# Designing a minibinder for a DUF1934 protein

How does a helical binder settle onto a surface that is both greasy and charged? On this DUF1934 domain-containing protein from Lachnospiraceae, strands and loops present methionines, leucines and tyrosines alongside arginines and acidic side chains. A partner has to cover the hydrophobic groups without leaving polar ones stranded away from water.

The target sequence: MKKDVMISMSGLQYMAGDDLDARPVEVMIPGTYYIKNGKGYLVYDEVMEGFENKTHNIMKFNQEKIELHRKGLIDVQMIFEKNKKNLSLYKTPYGMMNMGIAATDIQVDEQEDAIDVSVDYTLDMNGSYAADCTLSMKIRSRVSD

The starting design, a 66-residue minibinder: MTIKELIKELKKELKQAEKDEKEVIEAIRRGTMNASQPGQTDYLVYAVARVRFLKELIEILEKIDN

Computed backbone of the complex, before any changes:
Amino acid sequence: MKKDVMISMSGLQYMAGDDLDARPVEVMIPGTYYIKNGKGYLVYDEVMEGFENKTHNIMKFNQEKIELHRKGLIDVQMIFEKNKKNLSLYKTPYGMMNMGIAATDIQVDEQEDAIDVSVDYTLDMNGSYAADCTLSMKIRSRVSD
Amino acid sequence: MTIKELIKELKKELKQAEKDEKEVIEAIRRGTMNASQPGQTDYLVYAVARVRFLKELIEILEKIDN
Repeated sequence: MKKDVMISMSGLQYMAGDDLDARPVEVMIPGTYYIKNGKGYLVYDEVMEGFENKTHNIMKFNQEKIELHRKGLIDVQMIFEKNKKNLSLYKTPYGMMNMGIAATDIQVDEQEDAIDVSVDYTLDMNGSYAADCTLSMKIRSRVSD
Repeated sequence: MTIKELIKELKKELKQAEKDEKEVIEAIRRGTMNASQPGQTDYLVYAVARVRFLKELIEILEKIDN
């Protein structure tokens, strides 16, 4: 895998009003990939619609565990370990929120120039179920020429 | 600005915050937002935290005003 990568994230972004289009939208984000101490690291920024600042992401991963550090409007460390519930403190402009993250499946498929990362997890807010989630990323080396 | 005037403005802001929170929750429930993206979860957490904050602030100010 080259240091400069493109990241394909699957998801539908919705900000306001009713929208009956439920089809997923692929988002392409440039990023940086490197290996340190046997762990893959992925660094990328996301634009948060409606907010001035980008969200800075550092993802650390191997076949067993994924850590996603997010800094921006929301500061949080998300920890994904299969069949474990981790508590995450979401730091917002309006105070802190304790969230539970329970990963049920983690798939990391590493090829020479392609990495696919998938995590299925549940999100709890204040001890109550809030959502079922999937983190899905396809990471590909950039070709200069 | 008086405390009573501030409470009135904060209640107006709270009404909008509750509308925004409801829209995010409904979008997730219908599947028009993919809750599997962390950025979409950030919107939910932000909206819930904002509503909670405004309710708590108004409650404190109403006690002071009395």

All structures and binding effects here are computed, so however reasonable they look, none has been measured. Each variant is built from the best design so far, the incumbent, and compared with it. Mutations are always in the binder, and target residues are identified as such.

1. What does Gln40Phe do in the second helix? Predicted binding is improved. The glutamine only grazes target Leu12, whereas the ring rests against target Gln13. The binder also shifts, bringing its first helix onto target Gln13 and Met15, so the benefit may extend beyond the ring itself. This variant becomes the incumbent.

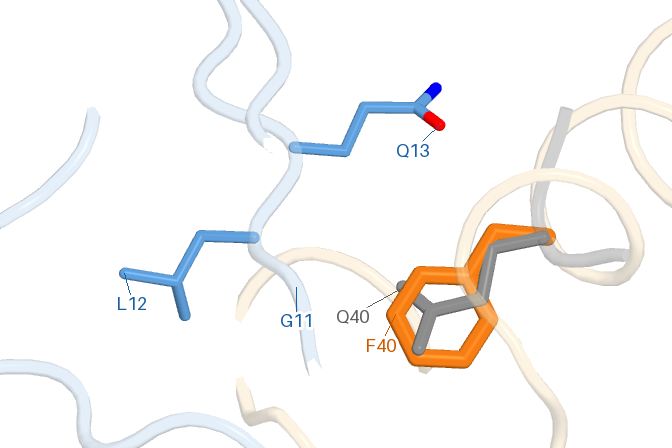
Gln40Phe near target Gly11, Leu12 and Gln13, with the old side chain gray, the new one orange and target residues blue. The close-ups each come from a single predicted structure, whose polar contacts are dashed; the text counts only contacts that most of the models share.

2. How do Gln37Leu and Ala49Phe fare together? Predicted affinity is far lower. Leu37 gives up a hydrogen bond to target Gln13 and lies against target Met9, Ser10 and Val27. Phe49 leaves the alanine's partner, target Thr92, for Tyr94, Gly95 and Met97. The binder moves and loses first-helix contacts, perhaps displaced by the ring, though either mutation could be responsible.

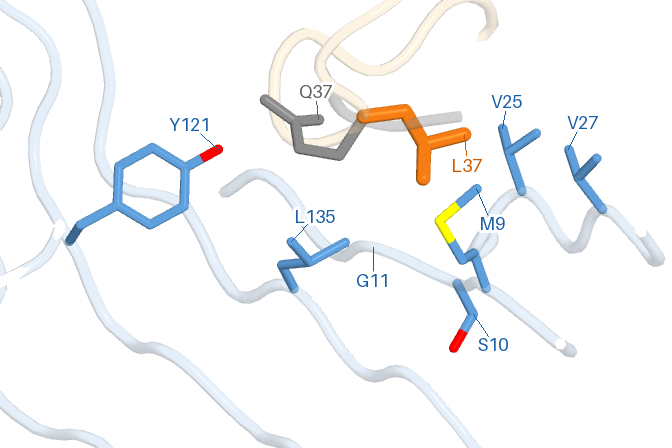
Gln37Leu with target Met9, Ser10, Gly11, Val27 and Leu135.

3. What happens with Leu44Asp? It is predicted to be severely harmful. The leucine sits against target Met125, while the aspartate finds no lasting partner and the binder shifts. A short, charged side chain is probably a poor neighbor for methionine, which offers nothing to replace the water around a carboxylate.

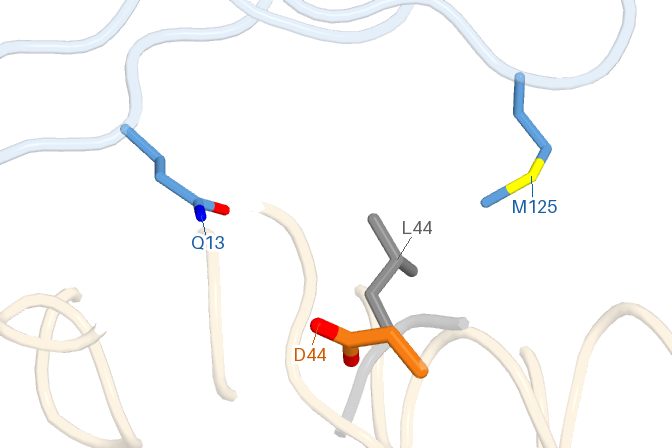
Leu44Asp beside target Gln13 and Met125.

4. And Val45Ile, in the same helix? Predicted binding is sharply reduced. Both side chains touch target Tyr90, Met97 and Met99, but with isoleucine the binder moves, and its Ile25 and Ile28 come away from target Met15. The likely reading is a snug pocket where even one extra carbon forces the helix to sit differently.

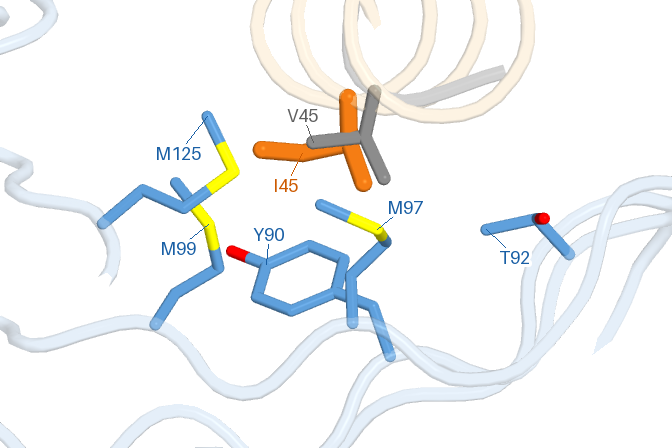
Val45Ile among target Tyr90, Thr92, Met97, Met99 and Met125.

5. What comes of pairing Ala35Leu with Tyr43Met? The pair is predicted to be beneficial. In the loop between the helices, Ala35 hardly reaches target Val27, whereas Leu35 meets target Leu123 and forms a backbone hydrogen bond to target Gln13. Met43 keeps the tyrosine's contact with target Phe51 but drops those with Met48 and Glu49. Neither mutation can be credited alone, and both enter the incumbent.

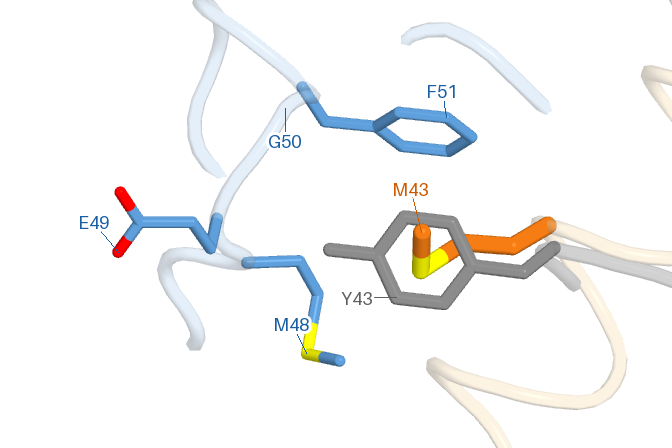
Tyr43Met alongside target Met48, Glu49, Gly50 and Phe51.

6. How does the design respond to Asn34Asp, Leu35Lys and Asp42His? Predicted affinity falls steeply. Asp34 loses the hydrogen bond to the backbone of target Gly11, and Lys35 loses the leucine's contacts. His42 touches more of the target and hydrogen-bonds to its Arg70, but the aspartate's salt bridge is gone and the binder shifts. Broader contact may be a poor trade for paired charges, although the loop changes confound that reading.

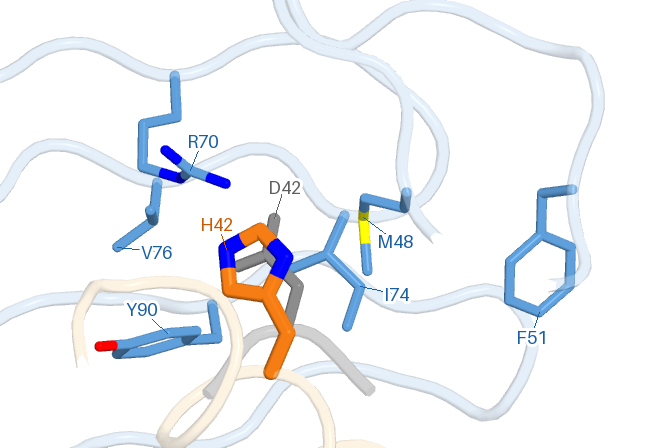
Asp42His with target Met48, Arg70, Ile74 and Tyr90.

7. What about Phe40Leu, Asp42Asn and Arg50Tyr? Together they are predicted to be deleterious. Phe40 has by now settled on target Met48, a contact that leucine does not keep. Asn42 still touches target Ile74 but, being neutral, cannot form a salt bridge with target Arg70. Tyr50 lies on target Tyr94, as arginine did. The lost charge pair is a plausible cause, though it is not tested alone.

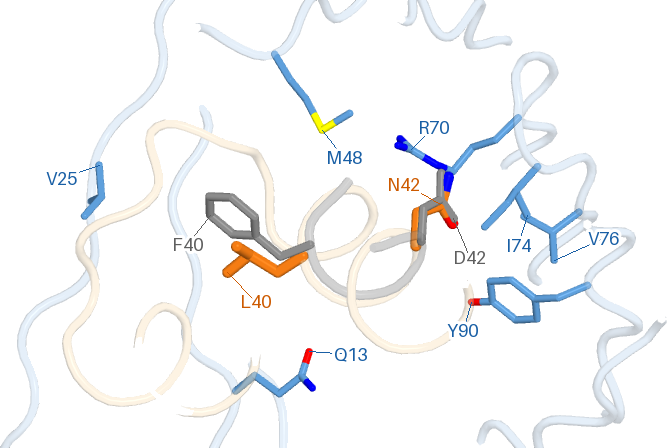
Asp42Asn and Phe40Leu near target Gln13, Met48, Arg70 and Ile74.

8. Where do Asn34Arg and Ala49Ile lead? Predicted binding is reduced. Arg34 exchanges the hydrogen bond to target Gly11 for contact with target Val25. Ile49 spreads from target Thr92 across Tyr94 to Met97, while binder Val45, Val48 and Arg52 all lose touch with that methionine. As with phenylalanine earlier, bulk at position 49 may come at the expense of other contacts.

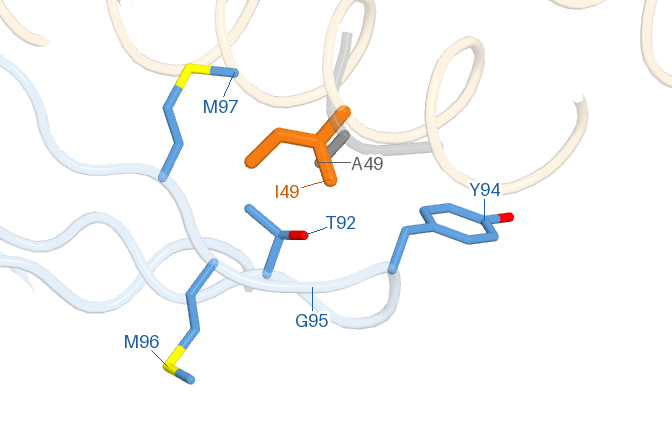
Ala49Ile against target Thr92, Tyr94, Gly95, Met96 and Met97.

9. What is the effect of Leu35Val, Val45Lys and Phe53Thr? Predicted binding is greatly reduced, and the complex cannot be modelled reliably enough to read new contacts. The original residues touch target Leu123, the Tyr90–Met97–Met99 pocket and Tyr94, respectively. A long, charged lysine in that hydrophobic pocket is the natural suspect, but this is chemical inference only.

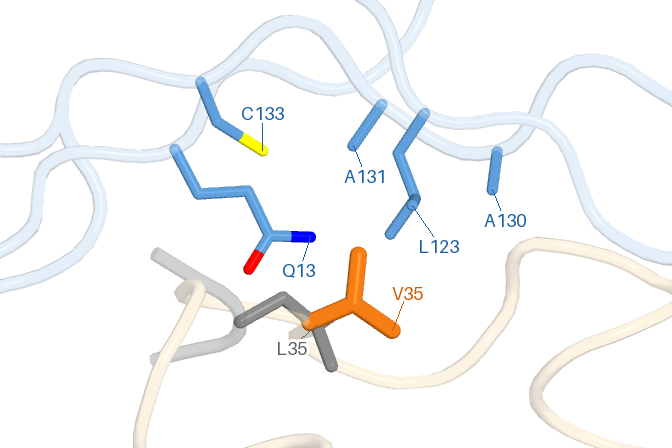
Leu35Val near target Gln13, Leu123, Ala131 and Cys133.

10. What does a methyl group do in Gly39Ala? Predicted binding is essentially unchanged. Glycine and alanine both merely brush target Glu46, Met48 and Arg70, which suggests room for a methyl but little for it to gain. The incumbent keeps its glycine.

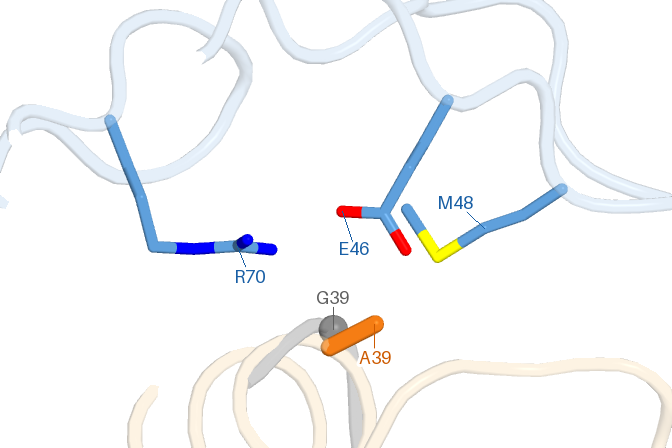
Gly39Ala beside target Glu46, Met48 and Arg70.

11. How do Glu26Arg, Gln37Ile and Phe40Gln work out? Predicted affinity is higher. Position 26 has no stable target contact either way. Ile37 replaces hydrogen bonds to the backbone of target Met9 and Val25 with packing against target Gly11 and Cys133. Gln40 gives up target Met48, so the ring that helped earlier is dispensable in this combination. Hydrophobic packing at 37 may explain the gain, but it is not isolated. All three mutations are carried forward.

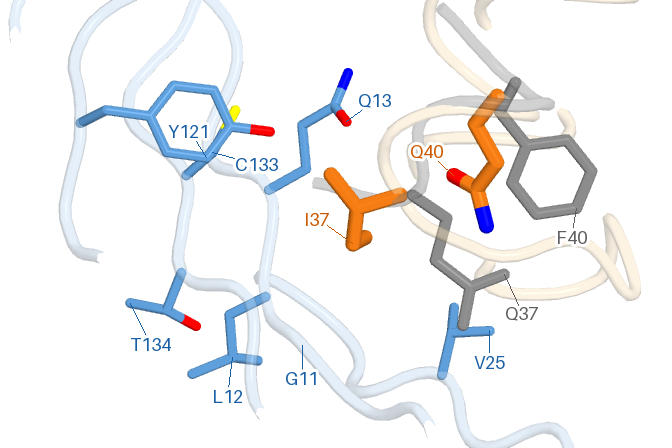
Gln37Ile and Phe40Gln with target Gly11, Gln13, Val25 and Cys133.

12. What follows from Arg29Gln in the first helix? It is predicted to be neutral. Arginine forms a salt bridge with target Asp18, whereas glutamine only skims target Met15, Asp19 and Ala22. This charge pair apparently adds little, perhaps because water competes for both partners. The incumbent stands.

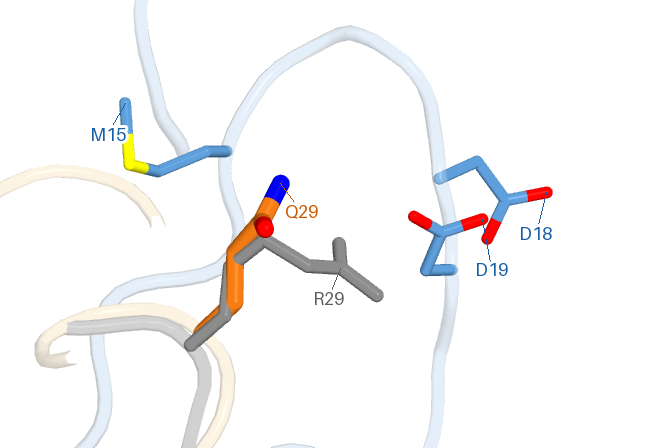
Arg29Gln near target Met15, Asp18 and Asp19.

13. What does Arg50Leu change? Predicted affinity is lower. Both residues lie against target Tyr94, while farther away binder Leu35 loses its current partners, target Glu46 and Met48. The local contacts do not explain the result. Arginine's positive charge may suit the aromatic ring, which would also fit the earlier variant carrying tyrosine here.

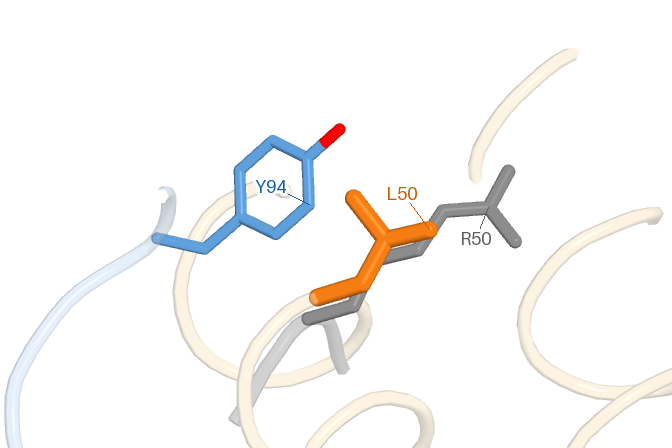
Arg50Leu next to target Tyr94.

14. And Arg29Lys together with Leu35Ala? The combination is predicted to be harmless, with no clear gain. Lys29 touches target Met15 and Asp18 without the salt bridge, and Ala35 keeps target Met48 while releasing Glu46. Neither original side chain seems essential in this setting, but the incumbent retains both.

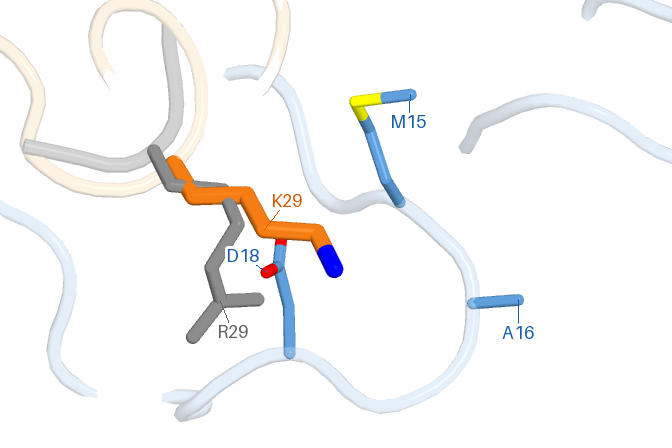
Arg29Lys with target Met15, Ala16 and Asp18.

15. How do Ile28Phe, Leu35Arg and Gly39Gln compare with the incumbent? They are predicted to be harmful. Phe28 stays on target Gln13 but swaps Met15 for Ala131. Arg35 holds only target Met48, while Gln39 now presses on target Glu46 and Met48. Binder Ser36 loses its backbone hydrogen bond to that glutamate, and binder Met43 leaves target Phe51. Crowding is possible, though no single mutation can be blamed.

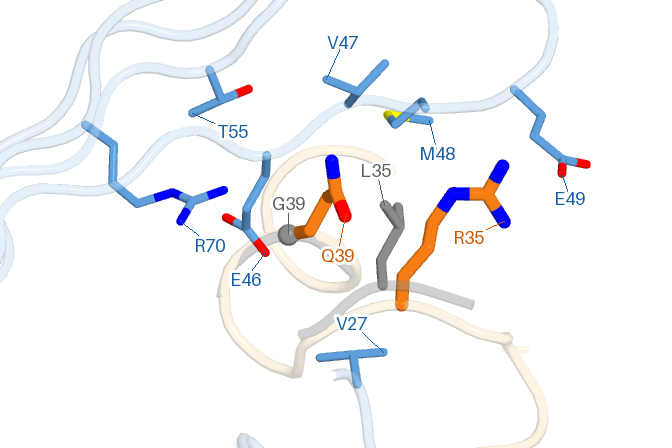
Leu35Arg and Gly39Gln near target Glu46, Val47, Met48 and Arg70.

16. What do Arg30Asp, Ile37Asn and Tyr46Val bring? Predicted binding is reduced, and the binder shifts. Position 30 contributes little contact in either form. Asn37 abandons target Gly11 and Cys133. Val46 keeps target Leu73 and Tyr94 and adds Ile74, but misses Phe51 and Pro93, which the tyrosine reaches. Lost hydrophobic coverage at either 37 or 46 could account for the decline.

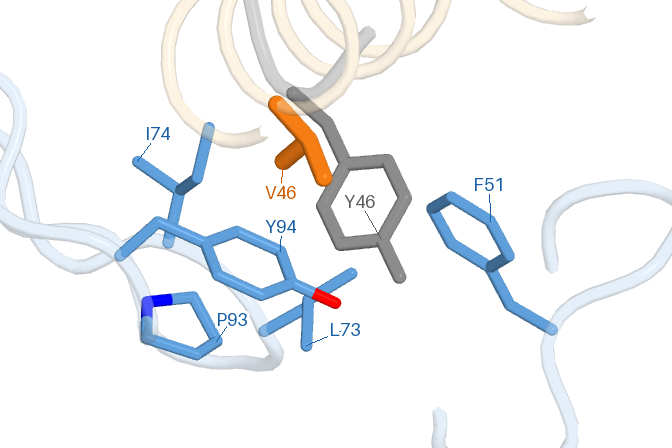
Tyr46Val among target Phe51, Leu73, Ile74, Pro93 and Tyr94.

The best design overall is variant 11, with a confidently modelled interface and far better predicted binding than the start. It carries Glu26Arg, Ala35Leu, Gln37Ile and Tyr43Met, with position 40 back at glutamine.

Its sequence: MTIKELIKELKKELKQAEKDEKEVIRAIRRGTMNLSIPGQTDMLVYAVARVRFLKELIEILEKIDN

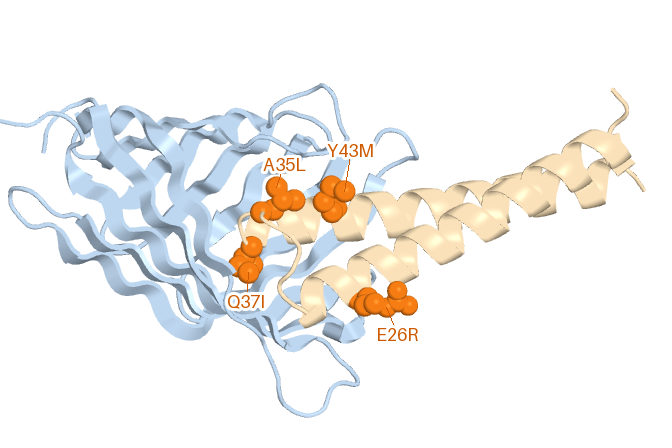
The final complex, with the target pale blue, the binder pale orange and side chains that differ from the start shown as orange spheres.

For this target, the predictions favor a second helix with closely fitted hydrophobic side chains. The firmest evidence is for binder Leu44 on target Met125, binder Val45 in the target's Tyr90–Met97–Met99 pocket, and binder Arg50 against target Tyr94. Avoid an acid at 44, extra bulk at 45 and leucine at 50.

Combined mutations suggest, less firmly, an aspartate at 42 to pair with target Arg70, a small residue at 49 beside target Thr92, isoleucine at 37 against target Gly11 and Cys133, and an aromatic at 46 spanning target Phe51 to Tyr94. Binder position 29 tolerates losing its salt bridge, 39 accepts glycine or alanine, and 35 accepts leucine or alanine, though variants with a positive charge at 35 fare worse. Larger side chains that touch more of the target often cost contacts elsewhere, so the predictions favor matching each residue to the space available.